The target is thioredoxin from Ruminococcus.

Target sequence: MAVKHLTKENFAQELQVPGKHAVVDFYADWCGPCQGMKPILEELSEECPEVAFYKVNVDEQQALAVQFGISSIPTFCFFDGGALVQTVIGAQPKAQLVRVMEGCWMG

Starting nanobody, numbered sequentially along the chain: QVQLQESGGGLVEAGGSLRLSCLGSGLDFRLIDVGWFRQAPGKEREFVASISGSKGRTNYADSVKGRFTISRDNAKNTVYLQMSSLKPEDTAVYYCAGLGEGYRLVWGQGTQVTVSS

Every structure and binding outcome here came from prediction, and nothing was measured.

As a variant of the starting design, Leu99→Glu was predicted to be a far weaker binder. Leu99, in CDR3, had packed against the target's Trp30, Cys31, Pro33 and Ile73, a largely nonpolar patch at the active site. With glutamate there, the nanobody could not be placed reliably on the target. Burying a carboxylate among those residues would likely cost its hydration and offer little in return.

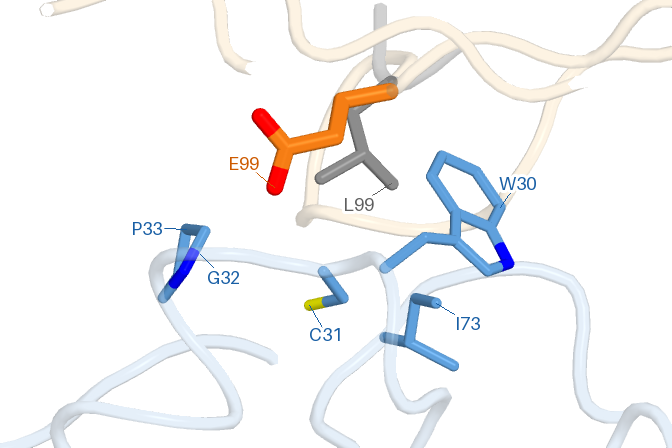
Leu99→Glu laid onto the earlier pose near Trp30, Cys31, Pro33 and Ile73, with the old side chain gray, the new one orange and target residues blue. Each close-up shows one of several predicted models, with close polar atoms joined by dashes; a bond that most other predictions lack is treated as absent in the text.

With Leu105→Ile, the nanobody was predicted to grip the target far better than the starting design. This CDR3 leucine had packed on the target's Trp30 and Ile73 and made a backbone-to-backbone hydrogen bond with Ser71. Isoleucine kept all of that and also packed against Ser71. Its β-branching may fill the space better and favor an extended backbone suited to the hydrogen bond. The mutation was carried forward.

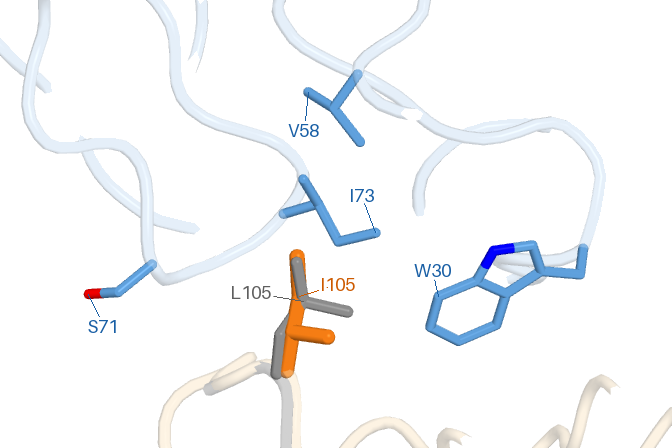
Leu105→Ile beside the target's Trp30, Ser71 and Ile73.

With Tyr103→Leu in place, the binder fell far short of the best design so far in predicted binding. Tyr103, also in CDR3, had lain against the target's Pro33, Ile73, Gly90 and Ala91, its backbone hydrogen-bonded to that of Ile73. The leucine variant had no dependable binding mode. Hydrophobicity alone was apparently not enough, perhaps because a broad, flat ring covers this proline and these small residues better.

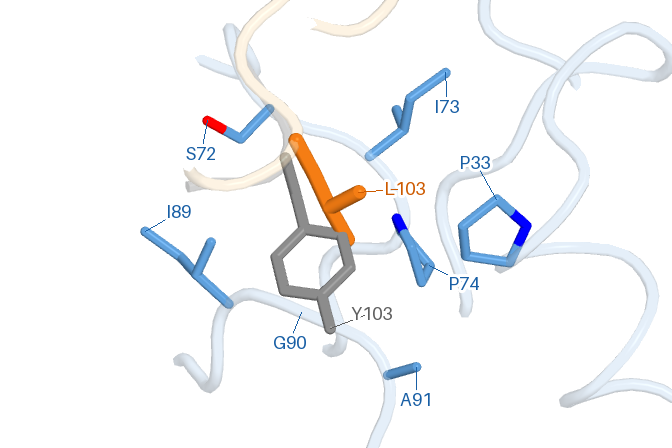
Tyr103→Leu with the target's Pro33, Ile73, Gly90 and Ala91.

The predicted affinity conferred by Arg104→Pro trailed that of the best design so far by a wide margin. Arg104 had only grazed the target's Ser71 and Ser72, yet the complex became uncertain without it. It sat between the CDR3 residues that hydrogen-bonded to the target's backbone, so proline's restricted geometry may have distorted that stretch.

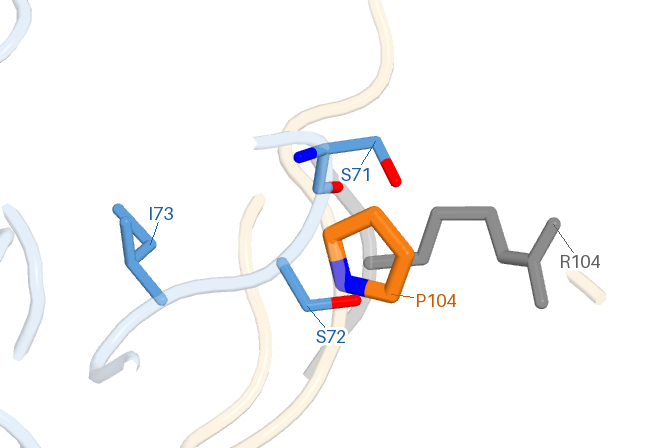
Arg104→Pro laid onto the earlier pose beside the target's Ser71, Ser72 and Ile73.

The binder with Gly53→Leu and Lys55→Ser was expected to bind more avidly than the best design so far. Neither CDR2 position made steady contact with the target before or after, but the binder's Ile32, in CDR1, now packed on the target's Pro33. A change in CDR2 may have nudged the neighboring loop, though the effect could not be assigned to either mutation. Both were kept.

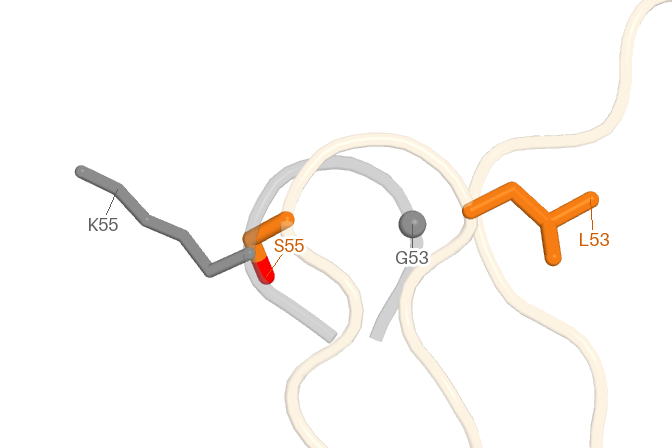
Gly53→Leu and Lys55→Ser, with no target residue near enough to draw.

The variant combining Ser50→Val and Leu99→Tyr was predicted to be a much weaker binder than the best design so far. Ser50, in CDR2, had packed on the target's Trp30, and Leu99 on Trp30, Cys31 and Pro33. No convincing complex emerged for the pair. Both replacements were larger, so crowding around the tryptophan was plausible, and either could have caused it.

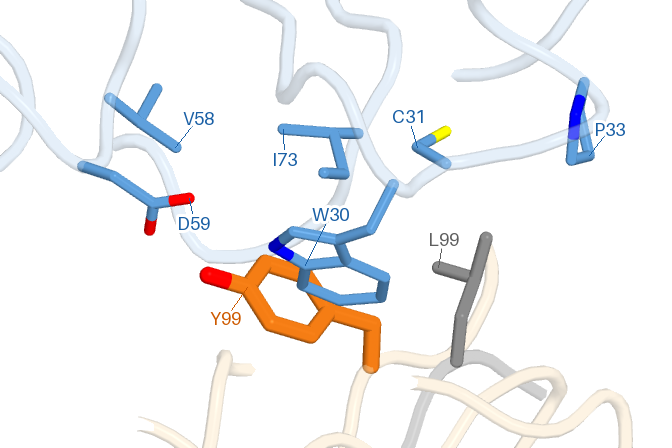
Leu99→Tyr near the target's Trp30, Cys31, Pro33 and Ile73.

With Tyr103→Glu and Ile105→Leu, the nanobody's modelled grip was far worse than that of the best design so far. Tyr103 had been covering the target's Pro33, Ile73, Pro74, Gly90 and Ala91, and Ile105 its Trp30, Ser71 and Ile73. The variant's placement was unreliable. Returning to leucine undid an earlier gain, but leucine had supported a complex in the starting design, which made a charge on the tyrosine's nonpolar footprint the likelier cause of the collapse.

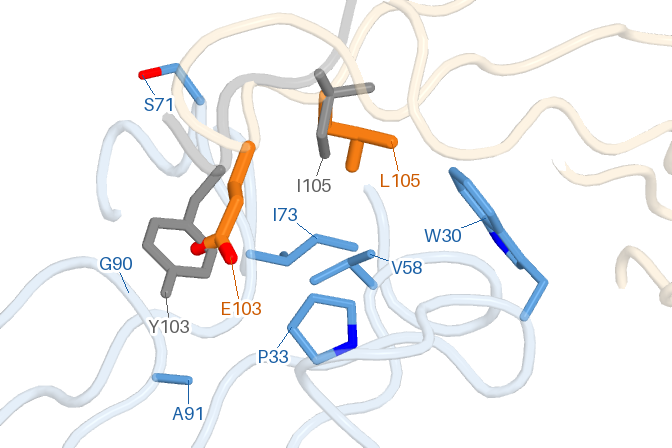
Tyr103→Glu and Ile105→Leu with the target's Trp30, Pro33, Ser71, Ile73, Gly90 and Ala91.

With Tyr103→Arg and Arg104→Lys in place, the binder was computed to underperform the best design so far badly, and its position on the target was left in doubt. Lysine preserved the charge at a site that only brushed the target's Ser71 and Ser72. Arginine put a flexible, charged chain where the ring had met the target's Pro33 and Ile73. That seemed the more damaging change, although the two were not separated.

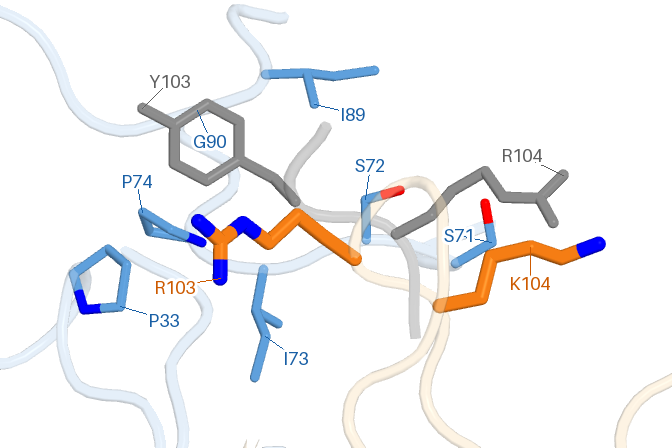
Tyr103→Arg and Arg104→Lys near the target's Pro33, Ser71, Ser72 and Ile73.

The affinity computed for Gly35→Ile lay far below that of the best design so far. Gly35, at the end of CDR1, had made only glancing contact with the target's Trp30, and isoleucine left no trustworthy complex. The glycine's value probably lay in the room it left for the indole ring, which a branched side chain would invade.

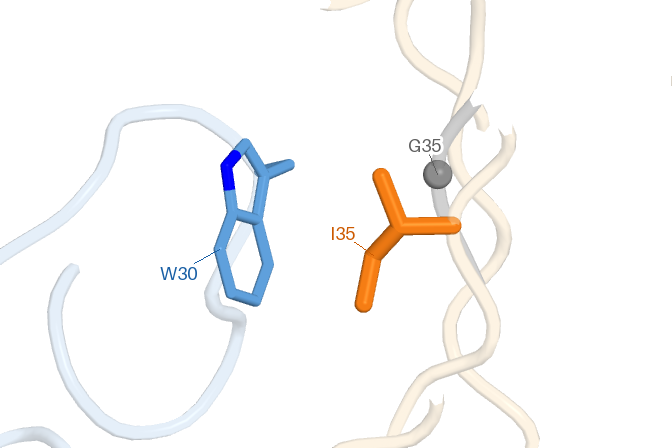
Gly35→Ile next to the target's Trp30.

The binder with Ala97→Tyr and Tyr103→His was expected to bind much less avidly than the best design so far. Ala97, at the base of CDR3, had packed its methyl group on the target's Trp30, where a tyrosine might well not fit. Histidine offered a smaller, more polar ring to the patch around the target's Pro33 and Gly90. The variant did not settle convincingly on the target, and either mutation could have been responsible.

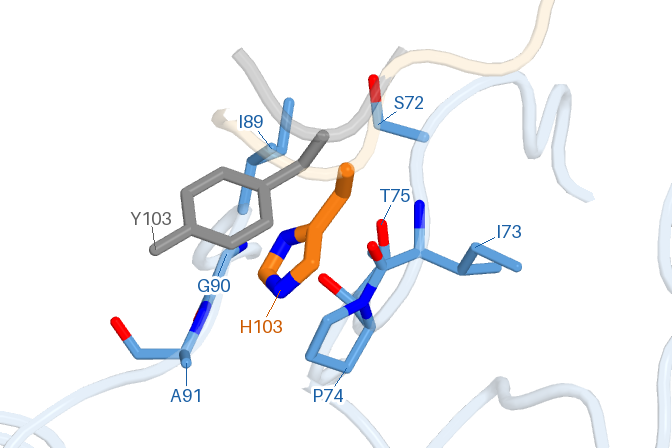
Tyr103→His laid onto the earlier pose near the target's Ile73, Pro74, Gly90 and Ala91.

As a variant of the best design so far, the pair Gly100→Leu and Glu101→Ser was predicted to be a stronger binder. Neither CDR3 position touched the target consistently in either design, though the binder's Asp33 gained packing against the target's Cys31. Replacing a glycine may have steadied the loop, or losing a charge may have helped, but the contacts did not settle this. Both mutations were carried forward.

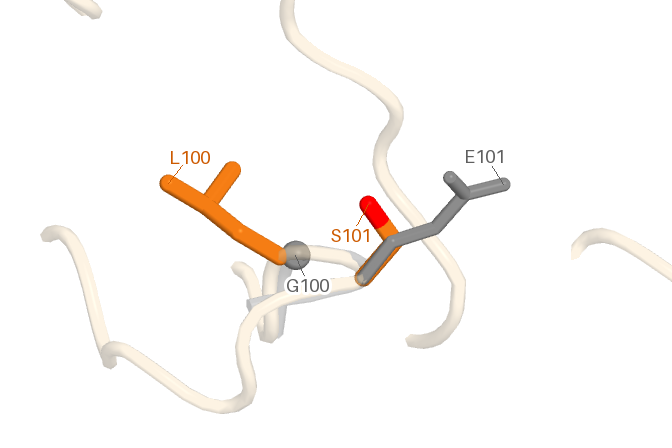
Gly100→Leu and Glu101→Ser, with no target residue within drawing range.

With Ile105→Lys, the nanobody was predicted to hold the target far less well than the best design so far. Isoleucine had fitted against the target's Trp30, Ser71 and Ile73, whereas lysine gave no credible binding mode. Lysine could in principle make the same backbone hydrogen bond to Ser71, so the loss probably came from putting a charged, unbranched chain at a site suited to compact hydrocarbon.

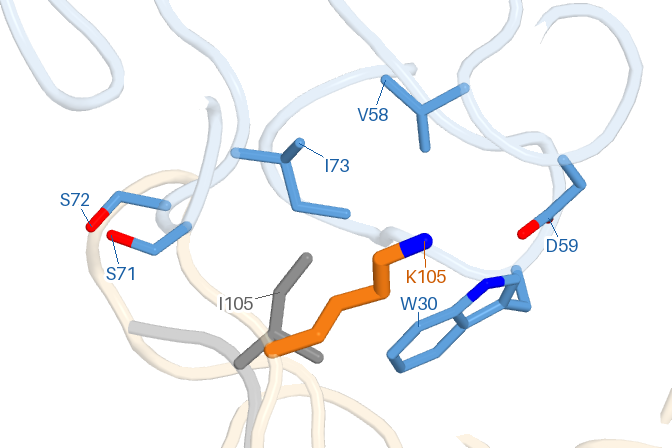
Ile105→Lys laid onto the earlier pose near the target's Trp30, Ser71 and Ile73.

With Ala97→Trp and Gly98→Met in place, predicted binding dropped far below that of the best design so far. Ala97 had packed on the target's Trp30 and Gly98 had just reached it. With both CDR3 residues enlarged, the arrangement of the complex became uncertain. The added bulk likely took up space the target's tryptophan needed, though neither mutation was tried alone.

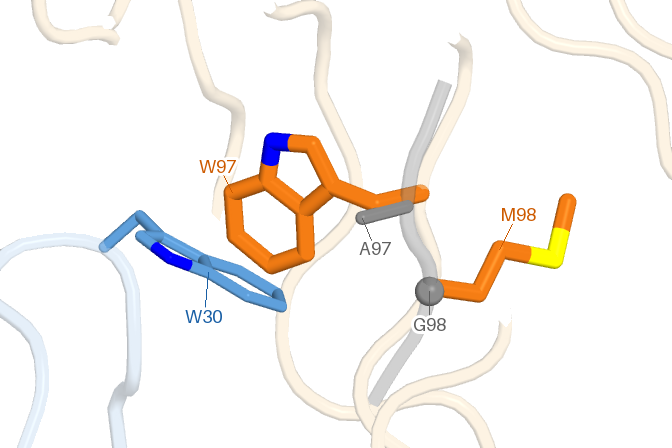
Ala97→Trp and Gly98→Met laid onto the earlier pose beside the target's Trp30.

The predicted affinity conferred by Phe29→Glu exceeded that of the best design so far. Neither side chain at this CDR1 position made lasting contact with the target, so the contacts did not explain the gain. An indirect effect on the loop's shape was possible. The glutamate was kept.

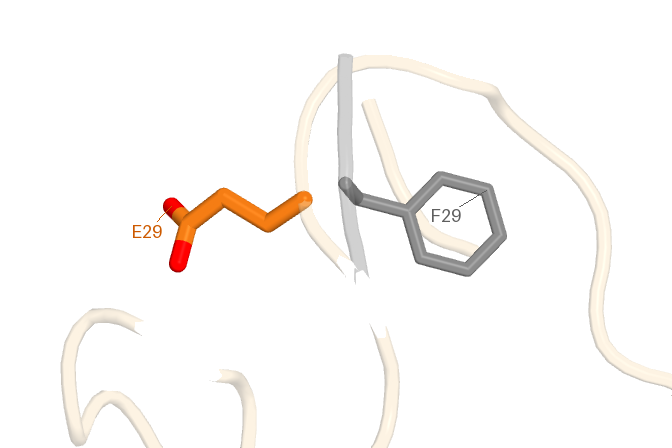
Phe29→Glu, with no target residue close enough to show.

The binder with Ile32→Tyr and Leu99→Gly was expected to bind far less avidly than the best design so far. The binder's Ile32 had rested on the target's Pro33, and Leu99 on its Trp30, Cys31, Pro33 and Ile73. The variant could not be positioned with any certainty. Glycine removed a central hydrophobic side chain, which might suffice to explain this, but the larger tyrosine could also have interfered.

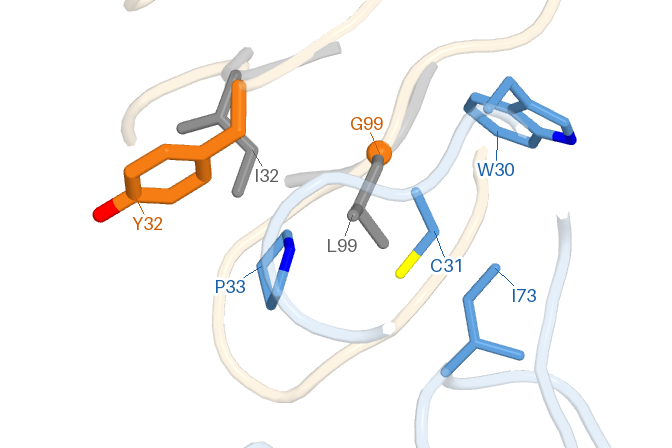
Leu99→Gly and Ile32→Tyr laid onto the earlier pose near the target's Trp30, Cys31, Pro33 and Ile73.

The variant carrying Asp33→Leu and Gly98→Tyr was predicted to be a far weaker binder than the best design so far, with no well-defined complex. The binder's Asp33, in CDR1, had packed on the target's Trp30 and hydrogen-bonded to the backbone of its Gly32. Leucine's side chain could not make that bond, while tyrosine added a large ring where glycine had skimmed Trp30. Either change might have upset the fit.

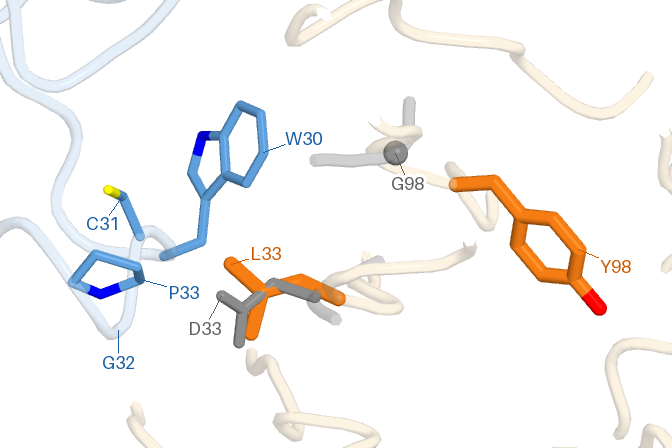
Asp33→Leu and Gly98→Tyr beside the target's Trp30, Cys31, Gly32 and Pro33.

With Gly98→Leu and Tyr103→Pro, the nanobody was modelled as gripping the target far worse than the best design so far. It also bound in a different way: Pro103 packed on the target's Met101 and Trp105, away from the tyrosine's old site, and Leu98 made no steady contact. Proline lacks both the aromatic ring and the amide hydrogen, so it probably could not maintain the pairing with the target's Ile73. Leucine may also have crowded the target's Trp30.

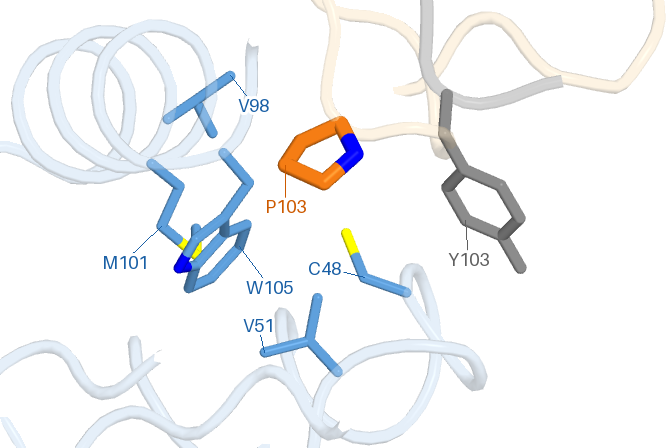
Tyr103→Pro near the target's Val98, Met101 and Trp105, with the old binder laid onto the new pose.

The best design overall carried Phe29→Glu, Gly53→Leu, Lys55→Ser, Gly100→Leu, Glu101→Ser and Leu105→Ile. It was predicted to bind far better than the starting nanobody, with a confidently modelled interface.

Final sequence: QVQLQESGGGLVEAGGSLRLSCLGSGLDERLIDVGWFRQAPGKEREFVASISLSSGRTNYADSVKGRFTISRDNAKNTVYLQMSSLKPEDTAVYYCAGLLSGYRIVWGQGTQVTVSS

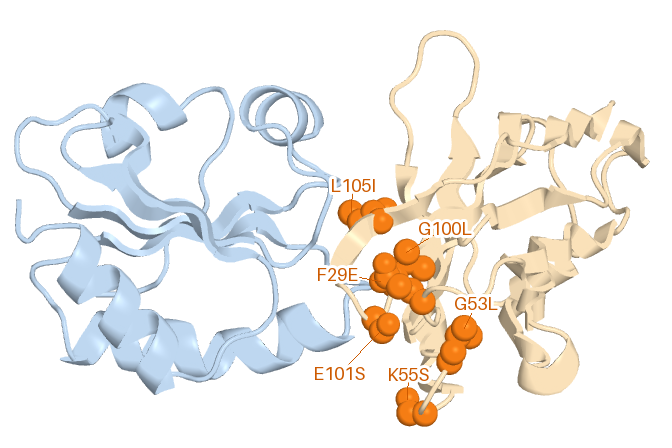
The whole final complex, with the target pale blue, the binder pale orange and the side chains that differ from the start as orange spheres.

The predictions favored, above all, a binder that made room for the target's Trp30 and surrounded it. The binder's Asp33, Phe37, Phe47, Ser50, Ala97, Leu99 and Ile105 all packed on it. Small residues were preferred close by: bulk at binder position 35 was harmful on its own, and every paired variant that enlarged position 50, 97 or 98 also fared badly.

In CDR3, the predictions favored leucine at 99 against the target's active site, tyrosine at 103 across its Pro33, Ile73, Gly90 and Ala91, and isoleucine over leucine at 105. The backbone of this stretch hydrogen-bonded to the target's Ser71 and Ile73. Around the edge, the binder's Ile32 packed on the target's Pro33, its Asp33 bonded to the backbone of Gly32, its framework Phe37 reached Asp59, and the backbone of its Arg45 bonded to Gln62.

The changes to avoid, on these predictions, were charge at binder positions 99 and 105, loss of the tyrosine at 103, proline in the stretch pairing with the target's backbone, and added bulk around the target's Trp30. The favorable ones were a subtle change of shape at an existing hydrophobic contact and substitutions at loop positions outside the interface, whose benefit was presumably indirect.